Client: The target is a DNA-deoxyinosine glycosylase from Pseudomonadota. Where does this minibinder sit on it?

Target sequence: MSPRHPSPPMLQGFPPEARGDARVLVLGSMPGRASLQAGAYYAHPRNLFWPFMGALLGAGPDLPYGRRLAQLADAGVALWDVLSRCERDGSLDSAIRDARANDFRGFFAAHRGIGTVLFNGAKAESSFQRLVLPTLPGPVPDRRRLPSTSPAHAARTAEDKLAQWRDAFSDAGISLR

Starting binder sequence: MTNDELFERLARRALEEPGPEEIDRLMAEFIEVKRADLEGETPTEEDIRELLALDPAEKRRVLIEFADIARRFR

Modelled complex:
């Protein structure tokens, strides 16, 4: 750690959770602190992601994490985040400094069945548009922003968010339970 | 007092059907507790604007439902 001037810590994102036959990729921007501490996607106890995966795919919080991932993979759903690393200021300035995106060109080449990318929130979508789209040769998968499952995005009801997540999965061809 | 306990207290106060000025004060406190509770998931300016733009009945609903989410999924 360098003490020359105060800086926020560098955060490192997770590797993707994706089977080779994935059809849909769900992207966040960067794992939150609870997720980084747990080593698990969407680990904050108020994050709605796993409750939604329970309702839509049977991959809910009542299952151990590894079983949830297996259920997603069976359904054709992959998980990743846009950013591989960044500095994150804990204040509200929302600026992510020194952000670097993951290598999506290589990822899509290895997962040719992905026809749809679903953004978990606006930051994932804007980061992808800014940092990833210019690097892709094309054609690029269909893209859709969904209301964030983060507890920080609290103004919308869980029911309204779930309805949009359901429609997106259905439109992308994922069989729902 | 933990952040979970603070959210529960805000929900209890919201259940008492307070007037619009008190709902606004409860929402302001809710936003401050969320900033402290959400490590790496700090609300954006847009998130905050959406909360503040809600009418009093919607604000009351958020205060009650947010406390309930953690209880349902723990």
């Amino acid at each position: 750690m360098s003490p020359r001037h105060p800086s926020p810590p560098m955060l490192q994102g997770f590797p993707p959770e994706a089977r080779g036959d994935a059809r849909v990729l769900v992207l966040g921007s960067m794992p939150g602190r609870a997720s980084l501490q747990a080593g698990a996607y969407y680990a904050h106890p108020r994050n709605l992601f796993w409750p939604f995966m329970g309702a839509l795919l049977g991959a809910g919080p009542d299952l151990p994490y590894g079983r949830r991932l297996a259920q997603l993979a069976d359904a054709g759903v992959a998980l990743w985040d846009v950013l591989s690393r960044c500095e994150r200021d804990g204040s509200l300035d929302s600026a992510i400094r020194d952000a670097r995106a993951n290598d999506f060109r290589g990822f899509f080449a290895a997962h040719r069945g992905i026809g749809t990318v679903l953004f978990n929130g606006a930051k994932a979508e804007s980061s992808f548009q800014r940092l990833v789209l210019p690097t892709l040769p094309g054609p690029v998968p269909d893209r859709r922003r969904l209301p964030s499952t983060s507890p920080a995005h609290a103004a919308r009801t869980a029911e309204d968010k779930l309805a949009q997540w359901r429609d997106a999965f259905s439109d992308a061809g994922i069989s729902l339970r | 007092m933990t952040n979970d306990e603070l959210f529960e207290r805000l929900a209890r106060r919201a259940l008492e059907e307070p007037g619009p000025e008190e709902i606004d004060r409860l929402m302001a406190e809710f936003i401050e507790v969320k900033r402290a509770d959400l490590e790496g998931e700090t609300p954006t300016e847009e998130d905050i604007r959406e909360l503040l733009a809600l009418d009093p009945a919607e604000k009351r609903r958020v205060l009650i439902e947010f406390a309930d989410i953690a209880r349902r999924f723990r």

Consultant: It covers a site made largely of loops, around the target's Arg33, His44 to Pro51, and Ser150 to Thr157. The structures are computed rather than measured, so every effect on binding is a prediction.

Client: What happens with tyrosine in place of Asp4? That aspartate, in the binder's first helix, forms a salt bridge with target Arg46.

Consultant: Predicted affinity falls, and no reliable pose emerges. A neutral ring probably cannot replace the charge pairing with arginine. The starting sequence remains the working design.

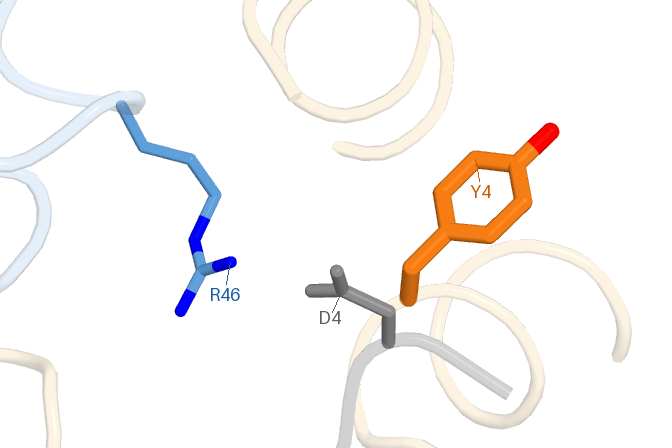
Tyrosine in place of binder Asp4 near target Arg46, with the old side chain gray, the new one orange and target residues blue. Throughout, dashed lines are the polar contacts of just the one model drawn; the discussion ignores those that don't recur across predictions.

Client: And aspartate in place of Glu39? This binder loop residue lies against target Arg33, making a salt bridge and a backbone hydrogen bond.

Consultant: Predicted affinity is about the same, so the substitution is not kept. Only the salt bridge survives, suggesting that the other contacts are dispensable in this setting.

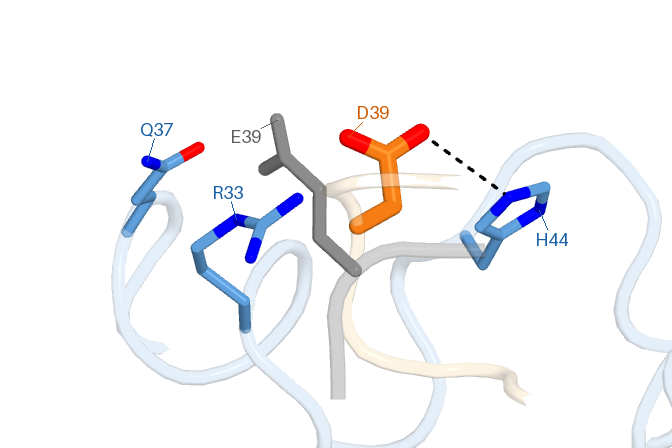
Aspartate in place of binder Glu39, with target Arg33, Gln37 and His44.

Client: What about arginine in place of Phe7, phenylalanine in place of Leu51 and isoleucine in place of Phe73? On the target, the first touches Arg46, the second Ala154 and Ala155, and the third Pro51.

Consultant: This design is predicted to bind far worse, and its placement is uncertain. Arginine may repel target Arg46, but with three helices altered, no single substitution can be blamed.

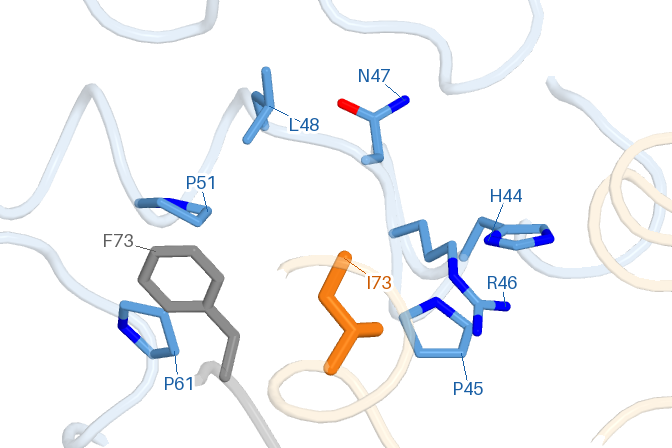
Isoleucine in place of binder Phe73, overlaid on the earlier pose near target Pro45, Leu48 and Pro51.

Client: Suppose the only substitution is serine in place of Phe73, the fourth-helix ring resting on target Pro51?

Consultant: The modelled interface deteriorates. Serine hydrogen-bonds to the backbone of target Pro45, but the ring contact goes, as does binder Asp47's hydrogen bond to target His153. The new bond apparently does not cover those losses.

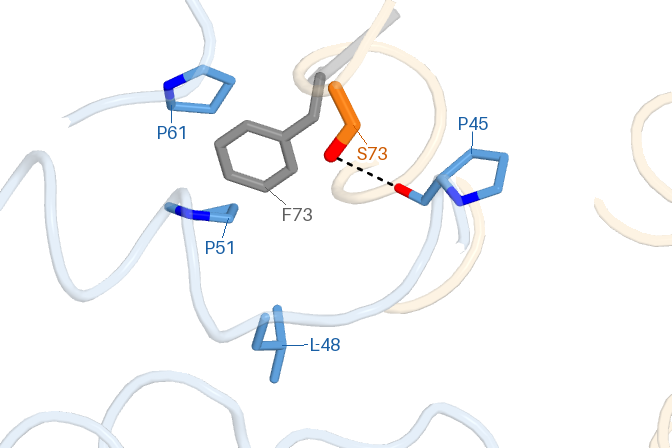
Serine in place of binder Phe73, with target Pro45, Leu48 and Pro51.

Client: How does alanine in place of Glu39 fare, given the glutamate's pairing with target Arg33?

Consultant: Predicted affinity holds roughly steady, and the working design stays. Alanine only grazes the target, but binder Leu38 gains a backbone hydrogen bond to target Arg33, and binder Glu41 meets target Gly32. These neighbours may compensate.

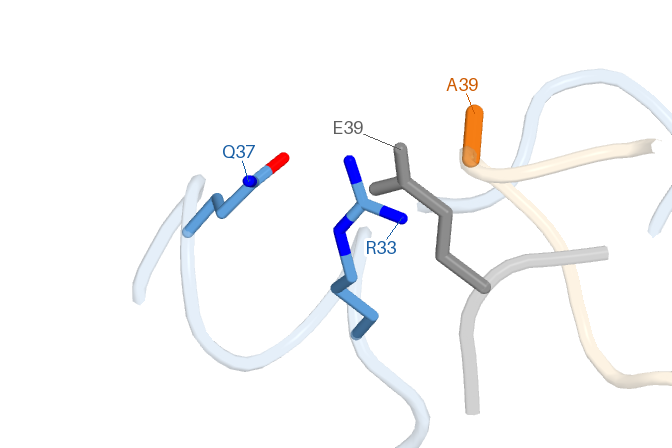
Alanine in place of binder Glu39, with target Arg33 and Gln37.

Client: Consider tyrosine in place of Lys34 with asparagine in place of Phe73. The lysine, in the second helix, bonds to target Pro151's backbone and touches Ala152; the phenylalanine meets target Pro51.

Consultant: Predicted affinity rises, and this becomes the working design. Tyr34 hydrogen-bonds to the target backbone at Pro151, Ala152 and Ala154 while lying against both alanines. Asn73 bonds to the backbone of target Pro45 and Asn47 and still touches Pro51. Both seem suited to exposed loops, combining hydrogen bonds with packing, though their contributions cannot be separated.

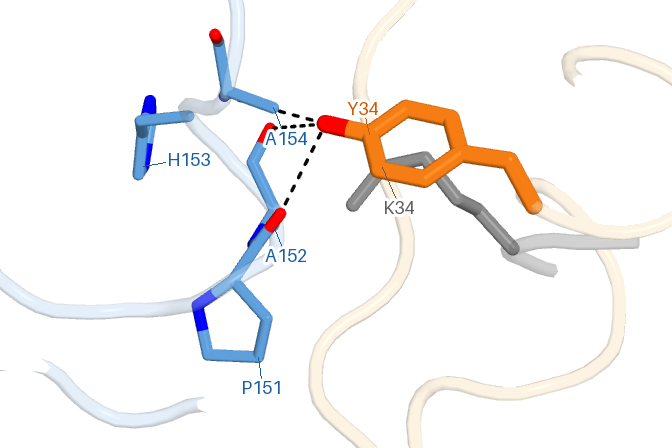
Tyrosine in place of binder Lys34, with target Pro151 through Ala154.

Client: What follows from glutamine in place of Phe7 and phenylalanine in place of Pro43? The old ring contacts target Arg46, and the loop proline contacts target Ala152.

Consultant: Predicted affinity decreases sharply, leaving no dependable pose. Glutamine may lose a flat surface against the arginine, or the new phenylalanine may crowd the loop.

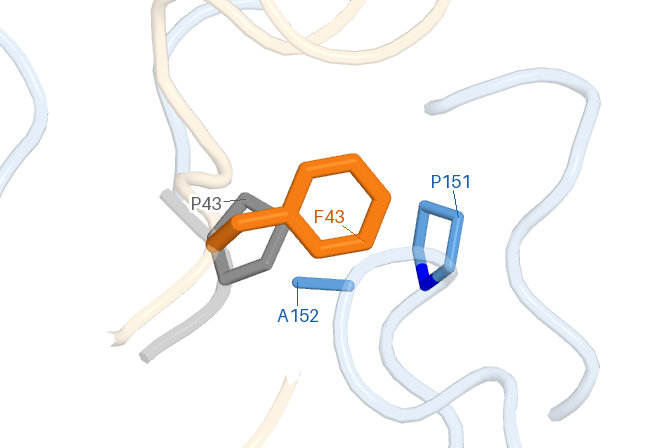
Phenylalanine in place of binder Pro43, with target Pro151 and Ala152.

Client: And methionine in place of Leu51, which touches target Ala155, with phenylalanine in place of Asn73, which bonds to target Pro45 and Asn47?

Consultant: The pair is predicted to bind worse. Methionine keeps the alanine contact, and phenylalanine reaches target Leu48, Pro51, Phe52 and Ala158, but the backbone bonds vanish and binder Ala70 leaves target Arg46. That hints at a preference for asparagine, although methionine could share the blame.

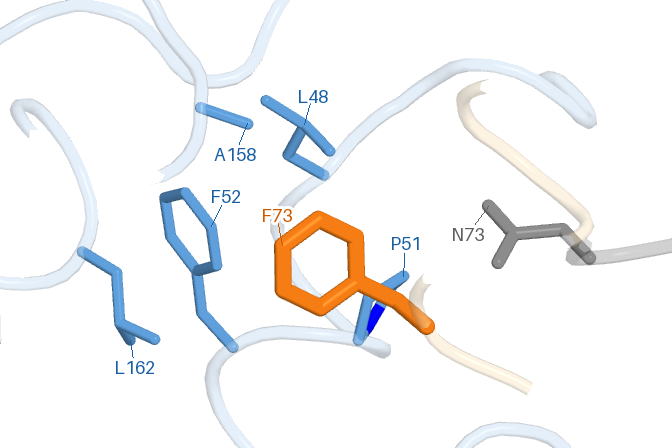
Phenylalanine in place of binder Asn73 near target Leu48, Pro51 and Phe52, with the old binder overlaid on the new pose.

Client: Take valine in place of Pro43, valine in place of Leu54 and asparagine in place of Glu65. The two loop residues touch target Ala152 and Ala155 respectively; the fourth-helix glutamate meets target Thr157 and bonds to Ala158's backbone.

Consultant: The modelled interface deteriorates greatly, with no trustworthy placement. The shorter side chains at 54 and 65 might fail to reach their partners, but the cause is unresolved.

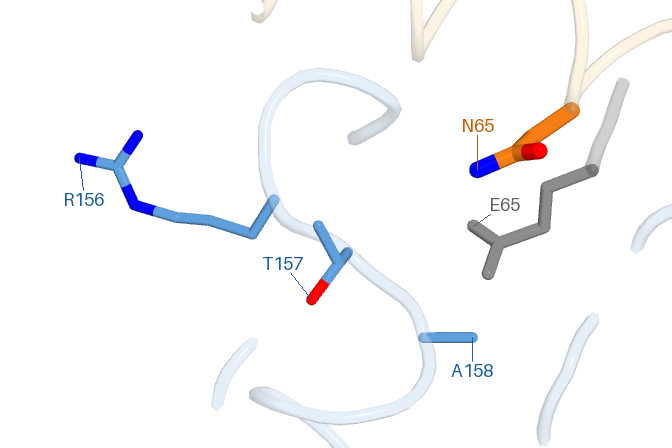
Asparagine in place of binder Glu65, with target Arg156, Thr157 and Ala158.

Client: What about glutamate in place of Asp37, leucine in place of Pro43 and leucine in place of Asp47? Asp37, in the second helix, has no lasting contact. Pro43 touches target Ala152, and Asp47, in the third helix, hydrogen-bonds to target His153.

Consultant: Predicted affinity increases, and all three enter the working design. Glu37 reaches target His44 and forms a salt bridge with Arg46. Both leucines contact target Ala152, and Leu47 also meets His153. Longer reach and nonpolar packing plausibly outweigh the hydrogen bonds lost, including those to target Ser150 and Ala154, but the credit belongs to the group.

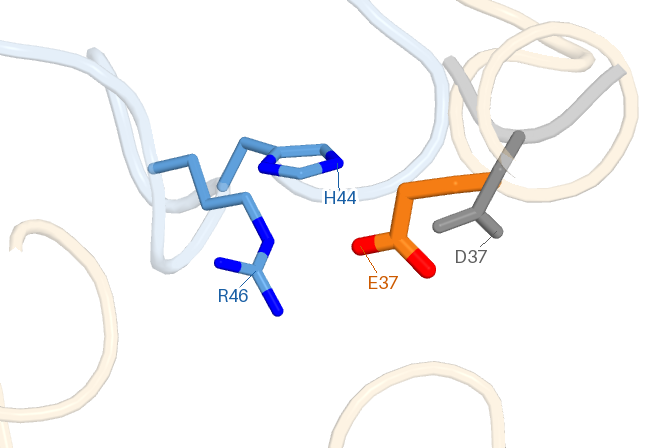
Glutamate in place of binder Asp37, with target His44 and Arg46.

Client: How about glutamate in place of Leu47, which now lies against target Ala152 and His153?

Consultant: Predicted affinity falls steeply, and the pose is unreliable. Burying a charge here is probably costly. Aspartate occupies this position in earlier designs, so the penalty may depend on the surrounding residues.

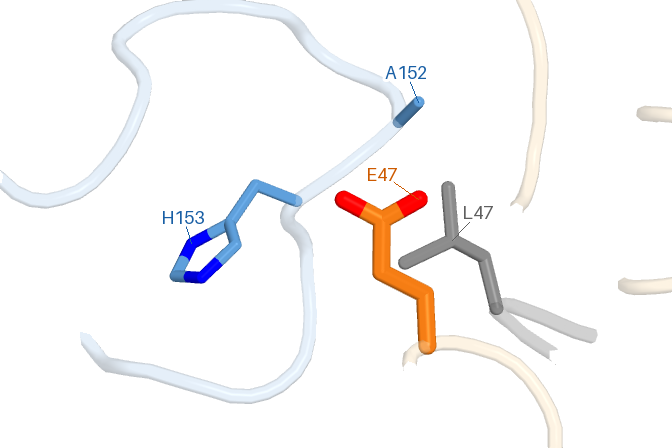
Glutamate in place of binder Leu47, with target Ala152 and His153.

Client: What does aspartate in place of Glu39 do in this working design, where the glutamate's backbone bonds to target Arg33?

Consultant: Here it is predicted to bind far worse. Aspartate merely brushes target Arg33 and Ser91. The same substitution is neutral in the starting design, so the loop may now sit differently and tolerate less.

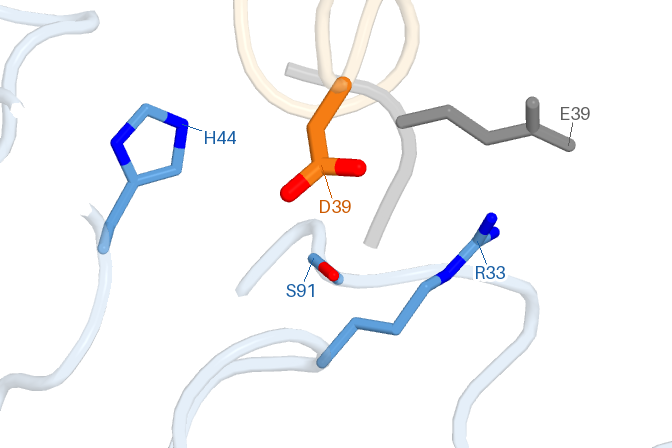
Aspartate in place of binder Glu39, with target Arg33, His44 and Ser91.

Client: And valine in place of Leu43, the loop residue against target Ala152?

Consultant: There is a large decrease in predicted affinity. Valine still touches that alanine, while binder Val62 loses contact with target Ala154. Branching close to the backbone might shift the loop, but the contacts hardly explain so large an effect.

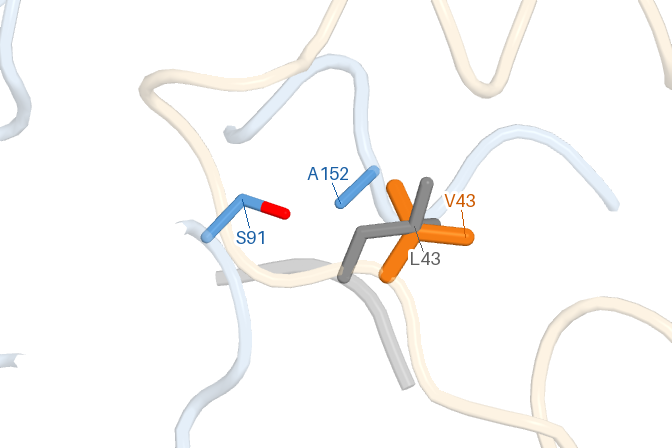
Valine in place of binder Leu43, with target Ser91 and Ala152.

Client: Next door, binder Thr44 only skims target Asp93. What happens with alanine in place of Thr44?

Consultant: The design is predicted to bind much worse, without a credible pose. That faint contact does not account for it. Threonine often caps the start of a helix, and it may do so for the binder's third.

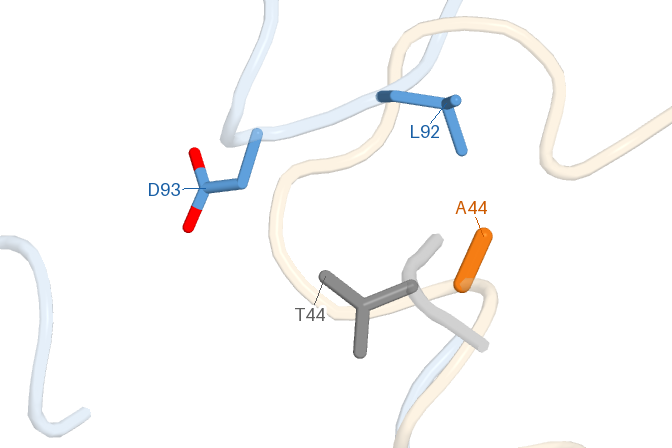
Alanine in place of binder Thr44, overlaid on the earlier pose near target Leu92 and Asp93.

Client: What about glycine in place of Thr42, a loop residue that touches and hydrogen-bonds to target Asp93?

Consultant: Predicted affinity rises sharply, making this the working design. Glycine bonds to Asp93 through its backbone, while binder Glu41, Thr44 and Glu45 gain contacts with target Arg33, Ser94 and Leu92 respectively. Binder Phe66 loses target Ala154. Glycine's small size and backbone freedom probably let the loop settle closer.

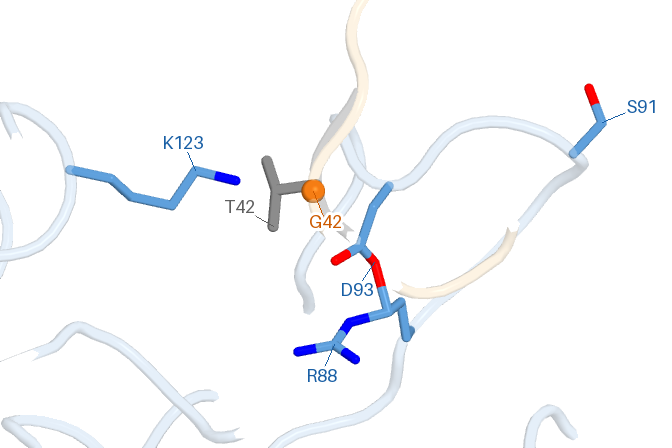
Glycine in place of binder Thr42, with target Arg88, Ser91 and Asp93.

Client: And tyrosine in place of Glu50 with glutamine in place of Arg61? From the third and fourth helices, the old residues touch target Ala155 and Thr157 respectively.

Consultant: The modelled interface deteriorates severely, and new contacts cannot be assigned with confidence. Tyrosine may be too bulky, or glutamine too short; the pair cannot tell us which.

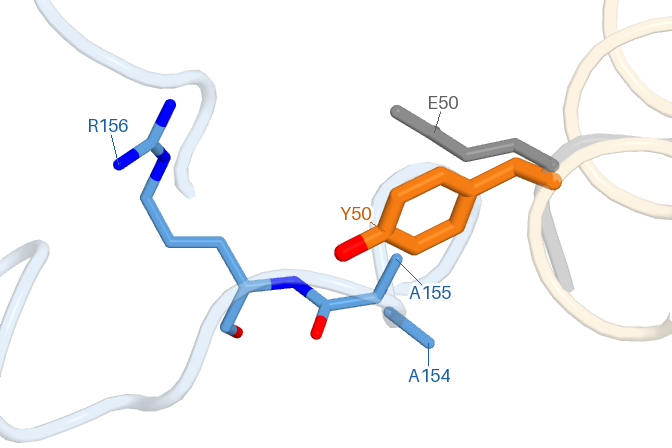
Tyrosine in place of binder Glu50, overlaid on the earlier pose near target Ala154, Ala155 and Arg156.

Client: Consider lysine in place of Leu47, proline in place of Arg61 and phenylalanine in place of Asn73. On the target, the leucine meets Ala152 and His153, the arginine Thr157, and the asparagine Pro45, Asn47 and Pro51.

Consultant: Predicted affinity decreases greatly, with no convincing pose. Each is suspect: lysine brings charge to a nonpolar contact, proline can disrupt a helix, and phenylalanine cannot make the amide's hydrogen bonds.

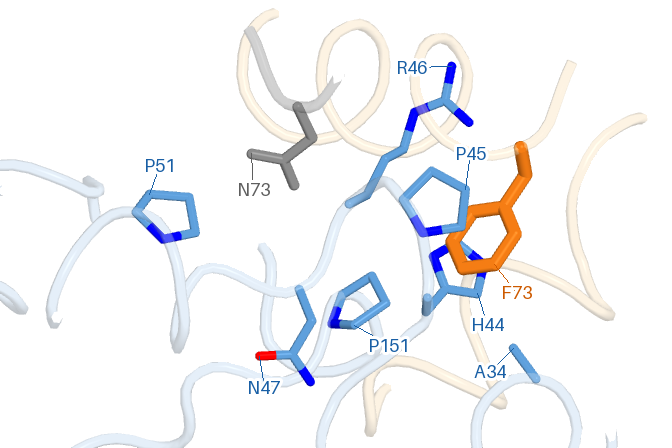
Phenylalanine in place of binder Asn73, overlaid on the earlier pose near target Pro45, Asn47 and Pro51.

Client: Which design comes out best overall?

Consultant: The one carrying Tyr34, Glu37, Gly42, Leu43, Leu47 and Asn73. It is predicted to bind far better than the start, with a confidently modelled interface.

Its sequence: MTNDELFERLARRALEEPGPEEIDRLMAEFIEVYRAELEGEGLTEELIRELLALDPAEKRRVLIEFADIARRNR

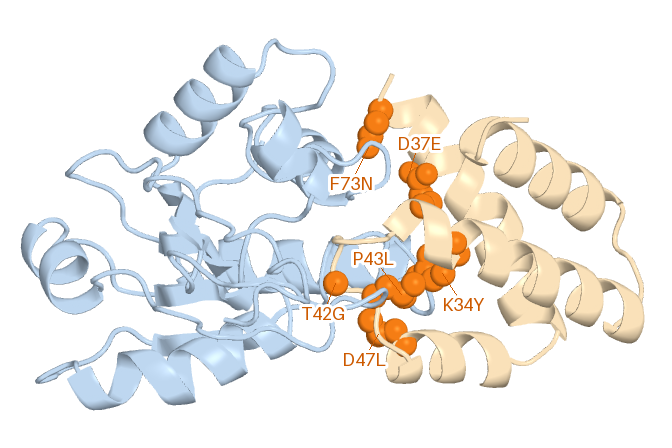
The whole final complex, with the target pale blue, the binder pale orange and side chains that differ from the start as orange spheres.

Client: So what does this target want from a binder?

Consultant: The predictions favor surrounding target Arg46 with acids at binder positions 4 and 37 and with the nonpolar surfaces of Phe7, Phe66 and Ile69. Along target Pro151 to Ala155, they favor leucines at binder positions 43 and 47, alongside those retained at 38, 51 and 54. Tyrosine at 34 and asparagine at 73, favored as a pair, both pack while bonding to exposed target backbone. In the binder loop facing target Arg33 and Asp93, the preference is for glycine at 42, with Glu39 and Thr44 kept.

The predictions argue against tyrosine at 4, valine at 43, alanine at 44, glutamate at 47 and serine at 73. They also disfavor aspartate at 39 once the neighbouring residues have changed, so tolerance in one design should not be assumed in another.